Nanobody variants against a Pseudonocardiaceae polyketide cyclase

The surface covered by the starting nanobody (VHH) spanned several strands, a helix and the neighboring loops of a polyketide cyclase from Pseudonocardiaceae. It combined aliphatic and aromatic side chains with charged ones, mostly acidic. All structures and binding effects described here were predicted by a model, and none was measured in a laboratory.

Target sequence: MPTYTRSITLKAGADRVFNYLSDVGNLPEYFDRLDSARPVGGQANPDAVQVSADVNGKEVAGEAWFRVDRTANRVEWGSEDDSDYRGRLDVTAQQDRSLVRLELTTPHGGDEVEQGLDATLDHVRRILETDGAGD

Starting nanobody: QVQLQESGGGLVQPGGSLRLSCAASGFTDSSDYSSWVRQAPGEGREWVSTISYSGRSTYYADSVKGRFTIARDNVKNTLYLLMDSLKSDDTAVYYCARHPSGLLPLYYWGQGTQVTVSS

The predicted pose of the binder on its target:
């Protein structure tokens, strides 16, 4: 099973970085290819998130589990339908900067996954670095 | 409309061979990978094999390495699983899956085809 790892260092405080990245509502803003993410209504399973993407003009939707560990500054996610798909994001404080490490295990490999992880971390940098207000 | 339809399953004796096919229609996604997944009675789904869109990258579960071969024909938009040296443990419903993106836990699934290896 391929595992992909990417990391960046940001000029931003770790608490701010982690609070932004761990909020389910923010996922579509930074996670490449993702159009929507919302907690499952009713909160019967507080770790469940409804997600969607647009693939060639067609919506594909599904449910993922999503877990936040605020003690470890870690977010994990995966699929109940595919136990071989699993992602993890870690935020580590480094003085006045933050290290963001993104790890994905997926039965898919190759350039599409690597490019998507790079794009995801580029979005994270643009949103969260102190001079990223150029929106 | 995207559709995936498996075929080629059946009853075989141990040591026998089968070729499974998965025809896709209405499918123009940019997915790099397609997979075979199987489910034995009373068990969870088990990943079997994955192939890249180009066919250059192939991956197999340890339980099937050396016996199964994944292939694809992008002109016919068809995925194959060539199964040799079949064992009773290979008895399962076999599903094909298309992955719109390896970044996301989103899948198109087929209906499945039954493979039964009688002891």
């Amino acid at each position: 099973m391929p595992t992909y790892t990417r990391s960046i260092t940001l000029k931003a405080g770790a608490d701010r970085v982690f609070n932004y990245l761990s909020d389910v509502g923010n996922l579509p803003e930074y996670f490449d290819r993702l159009d929507s993410a919302r907690p499952v209504g009713g909160q019967a399973n507080p770790d469940a998130v409804q997600v969607s993407a647009d693939v060639n003009g067609k919506e594909v939707a599904g449910e993922a589990w999503f877990r936040v560990d605020r003690t470890a500054n870690r977010v994990e996610w995966g699929s109940e339908d595919d136990s071989d798909y699993r992602g993890r994001l870690d935020v580590t404080a480094q003085q006045d900067r933050s290290l963001v490490r993104l790890e994905l295990t997926t039965p898919h490999g190759g350039d599409e996954v690597e490019q998507g992880l790079d794009a995801t971390l580029d979005h994270v940098r643009r949103i969260l670095e102190t001079d990223g207000a150029g929106d | 409309q995207v559709q995936l339809q498996e075929s080629g399953g059946g009853l075989v004796q141990p040591g026998g061979s089968l070729r499974l096919s998965c025809a896709a229609s209405g499918f123009t996604d940019s997915s790099d990978y397609s997979s075979w997944v199987r489910q034995a009675p009373g068990e969870g789904r088990e990943w079997v094999s994955t192939i890249s869109y180009s066919g250059r990258s192939t991956y197999y579960a340890d339980s099937v390495k050396g016996r199964f071969t994944i292939a694809r024909d992008n002109v016919k938009n068809t995925l194959y699983l060539l199964m040799d040296s079949l064992k009773s443990d290979d008895t399962a419903v076999y599903y094909c899956a298309r992955h719109p993106s390896g970044l996301l836990p989103l899948y198109y699934w087929g209906q499945g085809t039954q493979v039964t290896v009688s002891s």

Residues are numbered sequentially along each chain, with no antibody numbering scheme, and mutations always refer to the binder. At the start, CDR3 supplied most of the interface. Its L103 lay against target F31, D32, G116 and L117, its L104 against target F31, R33 and L34, and its P105 and L106 reached the target's strands. Each variant was compared with the parent, meaning the best design up to that point.

Variant 1. S34G in CDR1 with G102R in CDR3 was predicted to be deleterious. In the parent, binder S34 had no steady contact, while the G102 backbone hydrogen-bonded to target T106 and E112. The variant could not be placed reliably on the target. Arginine may have disturbed that close backbone approach, but its effect could not be separated from that of S34G.

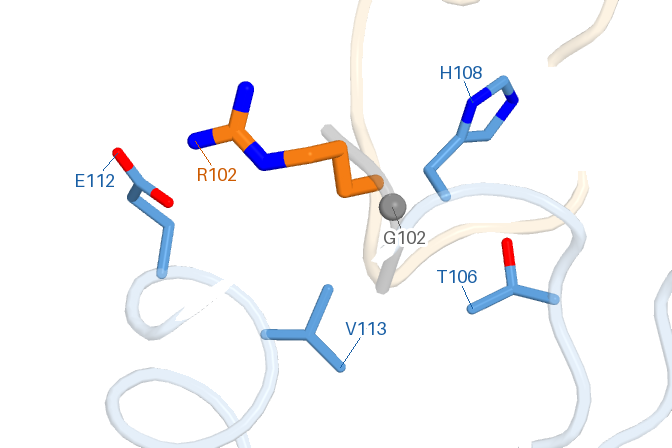
G102R near target T106, H108, E112 and V113, with the old side chain in gray, the new one in orange and target residues in blue. These views use one predicted model apiece and draw its polar contacts as dashes; the discussion ignores those that don't recur across predictions.

Variant 2. D32E in CDR1 and S101F in CDR3 together underperformed in silico. Binder D32 had only grazed target H108, whereas S101 had formed a hydrogen bond with target E112. No dependable pose emerged. Phenylalanine lacks the serine hydroxyl and was plausibly a poor neighbor for a carboxylate.

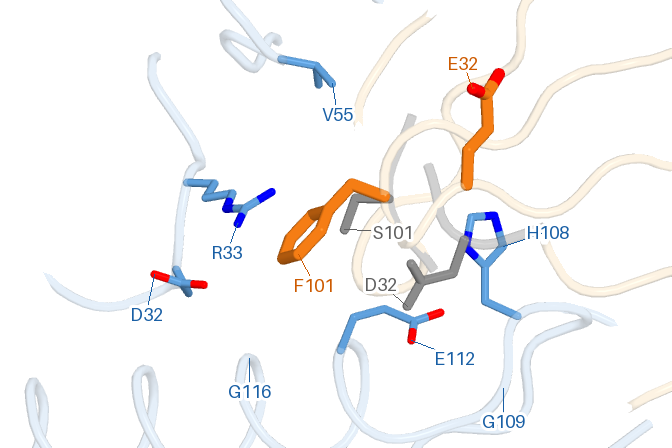
Binder mutations S101F and D32E, with target R33, H108 and E112 among the residues drawn.

Variant 3. The CDR3 pair P100Q and L106Y was disfavored by the calculation. Binder P100 had rested on target V55, and L106 on target S52, A53, V60, A61 and G62. The new contacts were uncertain. A polar amide beside valine, or a bulky phenol against these small strand residues, may have fitted less well.

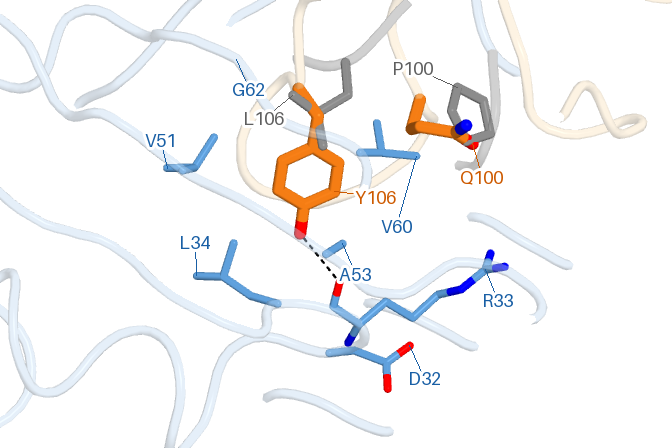
L106Y and P100Q, shown with target L34, V51, A53, V60 and G62.

Variant 4. S52Y in CDR2 with Y107K in CDR3 gave a better predicted binder. Binder S52 had lacked a steady partner, and the tyrosine now lay against target P107 and H108. At binder position 107, packing and a hydrogen bond with target D82 gave way to a salt bridge with target D81. Among other changes, binder S35 gained a hydrogen bond to target D84, and binder H99 lost contact with target H108. Added aromatic surface and a positive charge facing an acidic loop could each have helped. This variant became the parent.

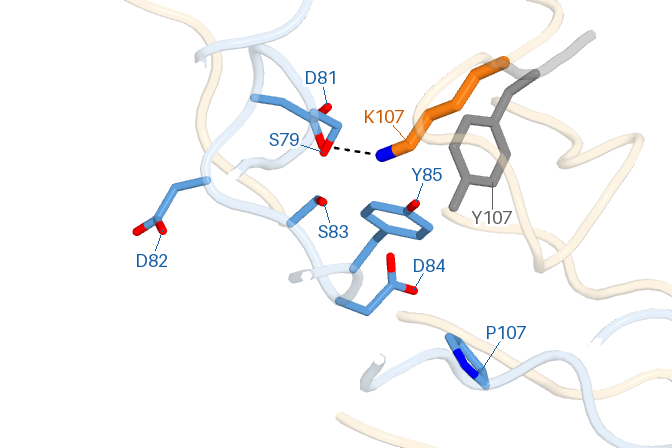
Y107K beside target S79, D81, D82, D84 and Y85.

Variant 5. Y33F and S35N in CDR1, combined with L103D in CDR3, were predicted to be strongly deleterious. Binder Y33 had contacted target P107 and H108, and S35 had bonded to target D84. Binder L103 had nestled against target F31, D32, R33, G116 and L117, with a backbone hydrogen bond to target Y85. The model found no convincing arrangement. Burying a carboxylate in place of that leucine seemed the likeliest cost, though the CDR1 mutations may have contributed.

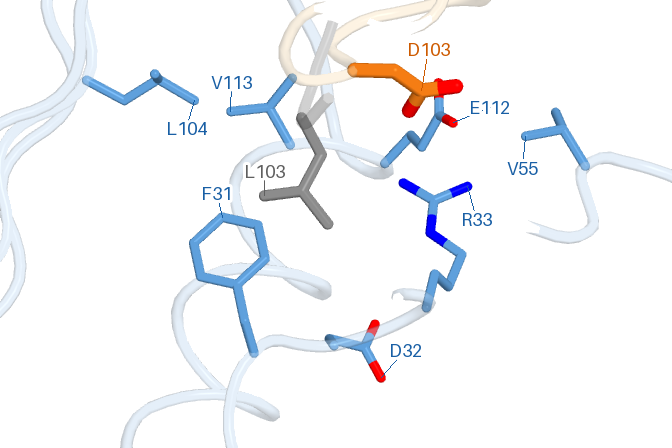
L103D laid onto the parent's pose, near target F31, D32, R33 and V113.

Variant 6. Y33K in CDR1 plus P105I in CDR3 underperformed by a wide margin in silico. The mutations removed the aromatic ring facing target P107 and H108 and the proline seated against target A64, S79 and Y85. The resulting pose was unreliable. Proline restricts the backbone, so it may have held a CDR3 turn that isoleucine could not maintain.

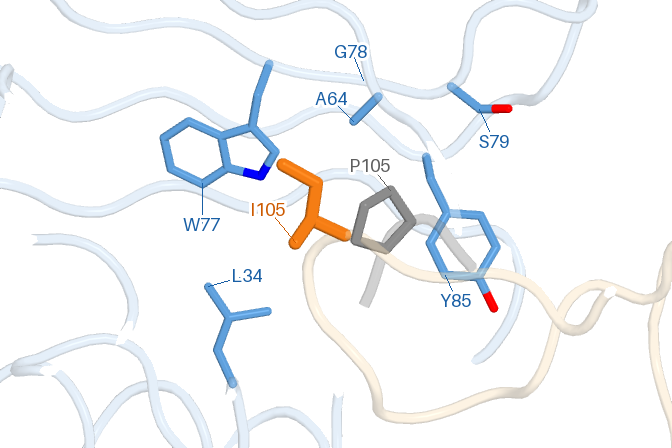
P105I with target A64, W77, S79 and Y85.

Variant 7. S31Q in CDR1 with L104V and L106N in CDR3 produced a much poorer predicted binder. In this parent, S31 only brushed target H108, L104 rested on target A53, and L106 covered target V51, V60, A61 and G62. No trustworthy contacts could be assigned to the variant. Shortening one leucine and making the other polar probably reduced nonpolar packing on the strands.

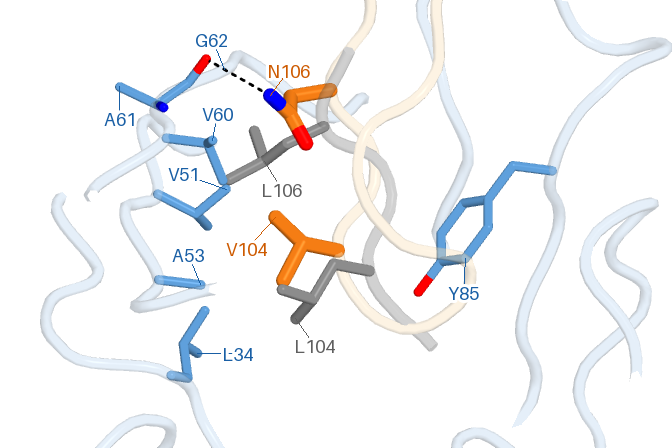
L106N and L104V among target V51, A53, V60, A61 and G62.

Variant 8. S31N, Y52H and P105Y, one in each CDR, were heavily disfavored by the calculation. Binder S31 had been marginal to the interface, but Y52 had leaned on target P107 and H108, and P105 on target A64, S79 and Y85. The binding geometry was left unresolved. Tyrosine may have been too large for the proline's site, and histidine offered less packing surface in CDR2.

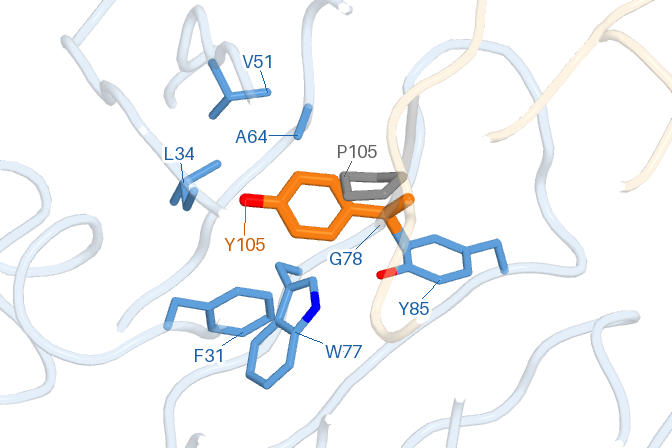
P105Y with target L34, V51, A64, W77 and Y85.

Variant 9. With S101F and L104H in CDR3, the design was a far poorer predicted binder. The parent's S101 had hydrogen-bonded to target E112, and its L104 had touched target A53. The variant did not settle into a credible pose. S101F had now appeared in two unfavorable combinations, although a polar imidazole in place of leucine could also have accounted for this one.

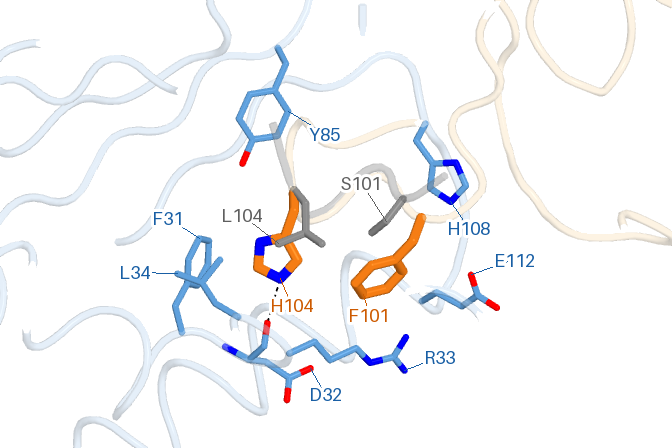
L104H and S101F near target F31, L34, Y85 and E112.

Variant 10. Y59K in CDR2 and Y108H in CDR3 underperformed in silico. Binder Y59 had made only glancing contact with target M1 and P2, while Y108 had lain on target V60. Placement of the variant was uncertain. Weaker packing on the valine was possible, but these sparse contacts did not clearly explain the result.

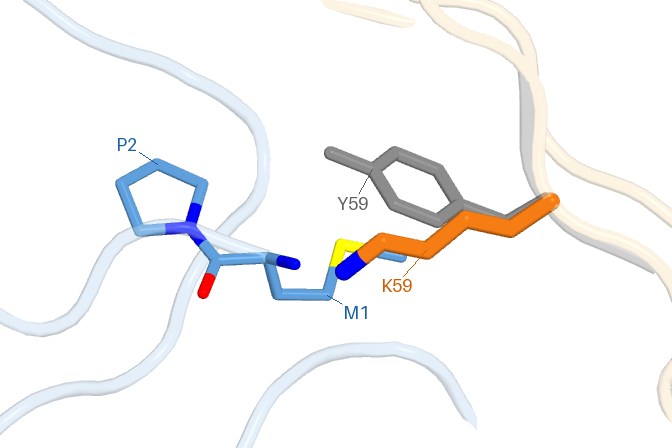
Y59K laid onto the parent's pose, beside target M1 and P2.

Variant 11. Y59R in CDR2, together with G102D and L103V in CDR3, was predicted to be highly deleterious. Binder Y59 had scarcely reached the target's N terminus. The G102 backbone, however, had bonded to target T106, and L103 had spanned target F31 and the helix at G116 and L117. No reliable complex was obtained. Aspartate may have been repelled by nearby target E112, and valine may have been too short to replace the leucine.

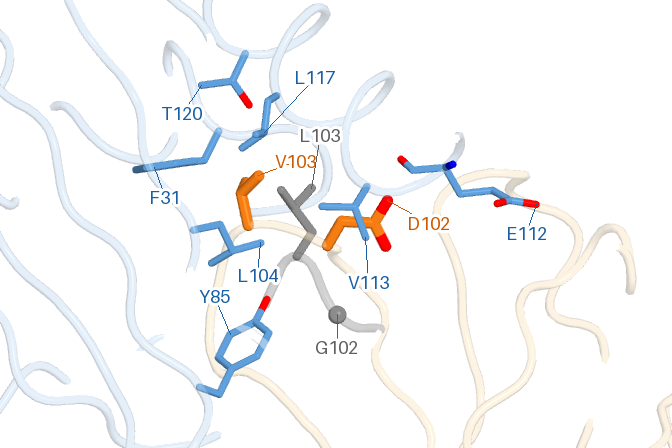
L103V and G102D with target F31, Y85, E112, L117 and T120.

Variant 12. P105N and Y108Q, both in CDR3, were strongly disfavored by the calculation. Polar amides replaced the proline against target A64, S79 and Y85 and the tyrosine against target V60, and the model could not position the result with confidence. Aliphatic, aromatic and polar replacements of binder P105 had now all accompanied large predicted losses. This suggested a need for proline's shape, although none was tested alone.

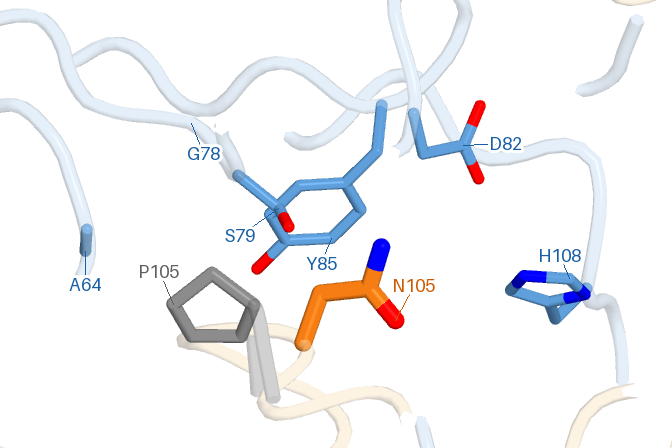
P105N beside target A64, G78, S79 and Y85.

Variant 13. The CDR3 mutations L104M and L106D underperformed severely in silico. The parent's leucines had contacted target A53 and the target patch of V51, V60, A61 and G62, respectively. Their replacements had no well-defined position. Methionine is a fairly conservative substitute, so the charge introduced against a nonpolar strand surface was the more plausible cause.

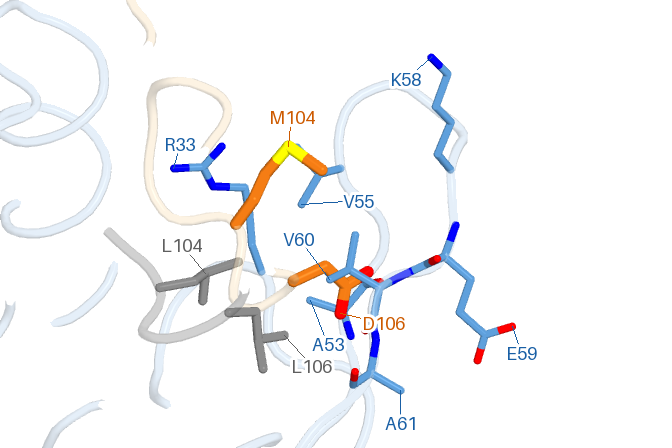
L106D and L104M laid onto the parent's pose, with target A53, V55, V60 and A61.

Variant 14. S31N in CDR1 with G102H and L104F in CDR3 outperformed the parent in silico. Where binder L104 had touched target A53, phenylalanine reached a hydrophobic cluster of target L27, F31, L34, V49, V51, A64 and W77, and its backbone bonded to target Y85. Binder position 102 exchanged a backbone bond to target T106 for packing on target E112 and a hydrogen bond to that residue's backbone. Binder N31 merely skimmed target R33. The pose shifted, bringing binder V2, W47 and T50 to target V55, P107 and H108, respectively, while contacts including binder S35 with target D84 were lost. Filling the cluster was the most appealing explanation, though L104F was not isolated. All three mutations were carried forward.

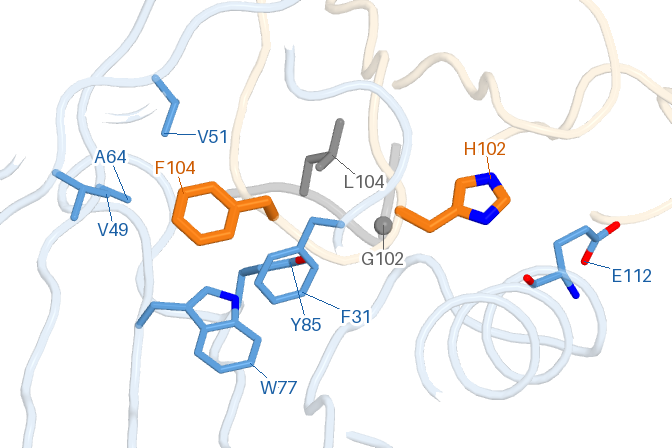
L104F and G102H with target F31, V49, V51, A64, W77, Y85 and E112.

Variant 15. Y52N in CDR2 and R98Y in CDR3 made a poorer predicted binder. Binder Y52 had packed against target H108 and E112 and bonded to the H108 backbone, whereas asparagine offered just a hydrogen bond to target E112. Binder R98 had lightly touched target V55 and N56, and its replacement found no steady partner. A salt bridge appeared between binder R45 and target D81, but binder S57 lost its bond to target E112 and binder V2 left target V55. Loss of the CDR2 aromatic ring plausibly contributed to the decline.

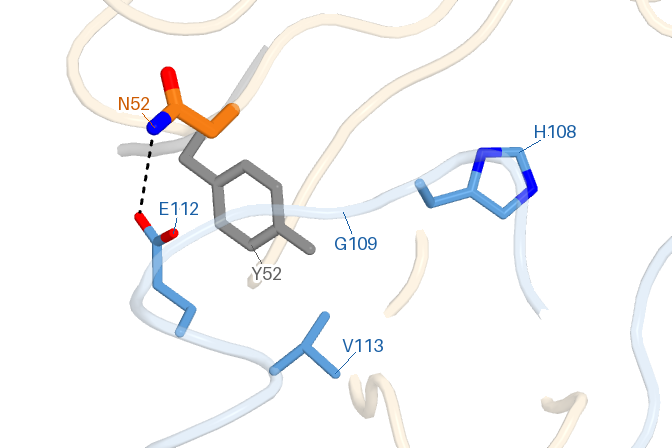
Y52N near target H108, G109, E112 and V113.

Variant 16. R56G in CDR2 with P100I in CDR3 was strongly favored by the calculation. Binder position 56 had no steady contact before or after. Binder P100 had touched target V55 and made a backbone hydrogen bond to target R33, while isoleucine packed against both. Binder S101 gained a bond to the backbone of target D32, and binder L106 and Y108 reached target L34 and K58, respectively, although binder T50 lost its bond to target H108. A larger nonpolar side chain on a freer backbone may have seated CDR3 better, but an indirect effect of R56G remained possible. This variant became the parent.

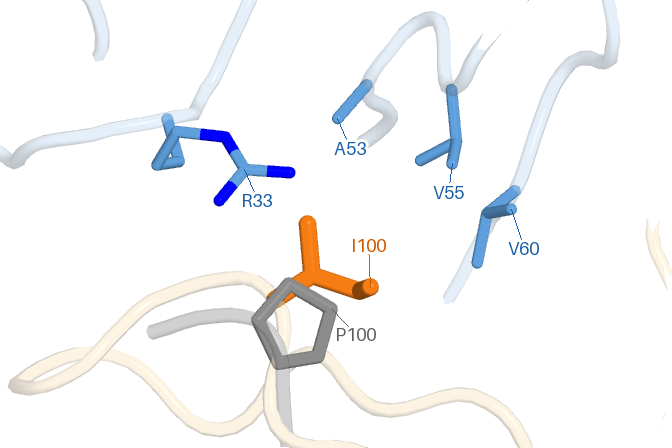
P100I with target R33, A53, V55 and V60.

Variant 17. G26Y, T50N and S101K, in CDR1, CDR2 and CDR3 respectively, were predicted to be very deleterious. Binder position 26 traded a backbone bond to target N56 for a bond to the target V55 backbone and packing on target K58. Binder position 50 lost its contact with target H108. Lysine formed a salt bridge with target E112 in place of the serine's bond to the target D32 backbone. Binder K107 also gained a salt bridge with target D81, but binder V2 and F27 left target V55, and binder W47 left target P107. The new charge pairs apparently did not compensate for the lost contacts, and the parent was retained.

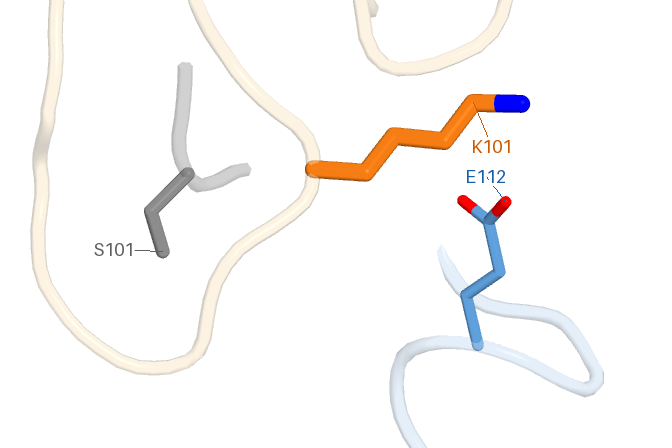
S101K and target E112, with the parent binder laid onto the variant's pose.

The best design overall was variant 16, carrying S31N, S52Y, R56G, P100I, G102H, L104F and Y107K. It was a far better predicted binder than the starting nanobody, although its interface was modelled with only moderate confidence.

Final nanobody: QVQLQESGGGLVQPGGSLRLSCAASGFTDSNDYSSWVRQAPGEGREWVSTIYYSGGSTYYADSVKGRFTIARDNVKNTLYLLMDSLKSDDTAVYYCARHISHLFPLKYWGQGTQVTVSS

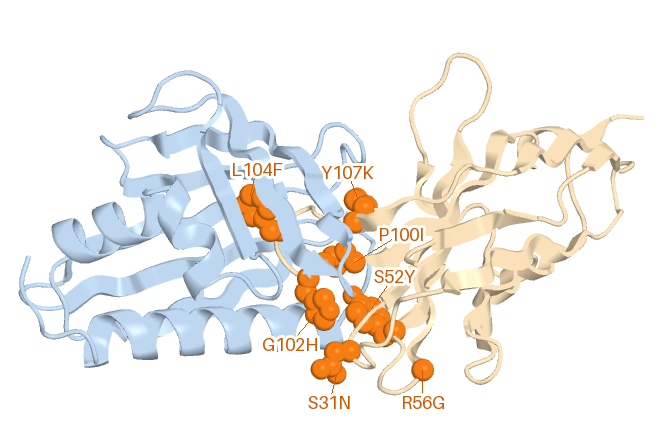
The whole final complex, with the target in pale blue, the binder in pale orange and side chains that differ from the start as orange spheres.

Against this target, the predictions favored a hydrophobic CDR3 core at binder positions 103 to 106. Leucine at 103 met target F31, G116, L117 and T120, and phenylalanine at 104 occupied the cluster around target L34, V51 and W77. Both made backbone hydrogen bonds to target Y85. Proline at 105 fitted against target A64, W77, S79 and Y85, while leucine at 106 covered the strands around target A53 and V60. Binder I100 and Y108 extended this packing to target V55 and V60, respectively.

Around that core, the predictions favored specific aromatic and polar partners. Binder Y52, S57 and Y59 engaged the target stretch from H108 to E112, and a small hydroxyl side chain at binder 101 reached the target D32 backbone. Histidine was accommodated at binder 102. Binder K107 faced the acidic loop, pairing with target D82 in the final model, while binder D29 and D32 paired with target R33.

The calculation disfavored combinations that put charged, polar or shorter side chains into the hydrophobic core, or that replaced binder P105, Y52 or Y108. The same held for those placing phenylalanine or lysine at binder 101, or arginine or aspartate at 102. Because every variant combined mutations, these preferences for individual positions remained inferences. Taken together, the predictions favored filling the nonpolar site and adding charge pairs only where that packing and the surrounding contacts were preserved.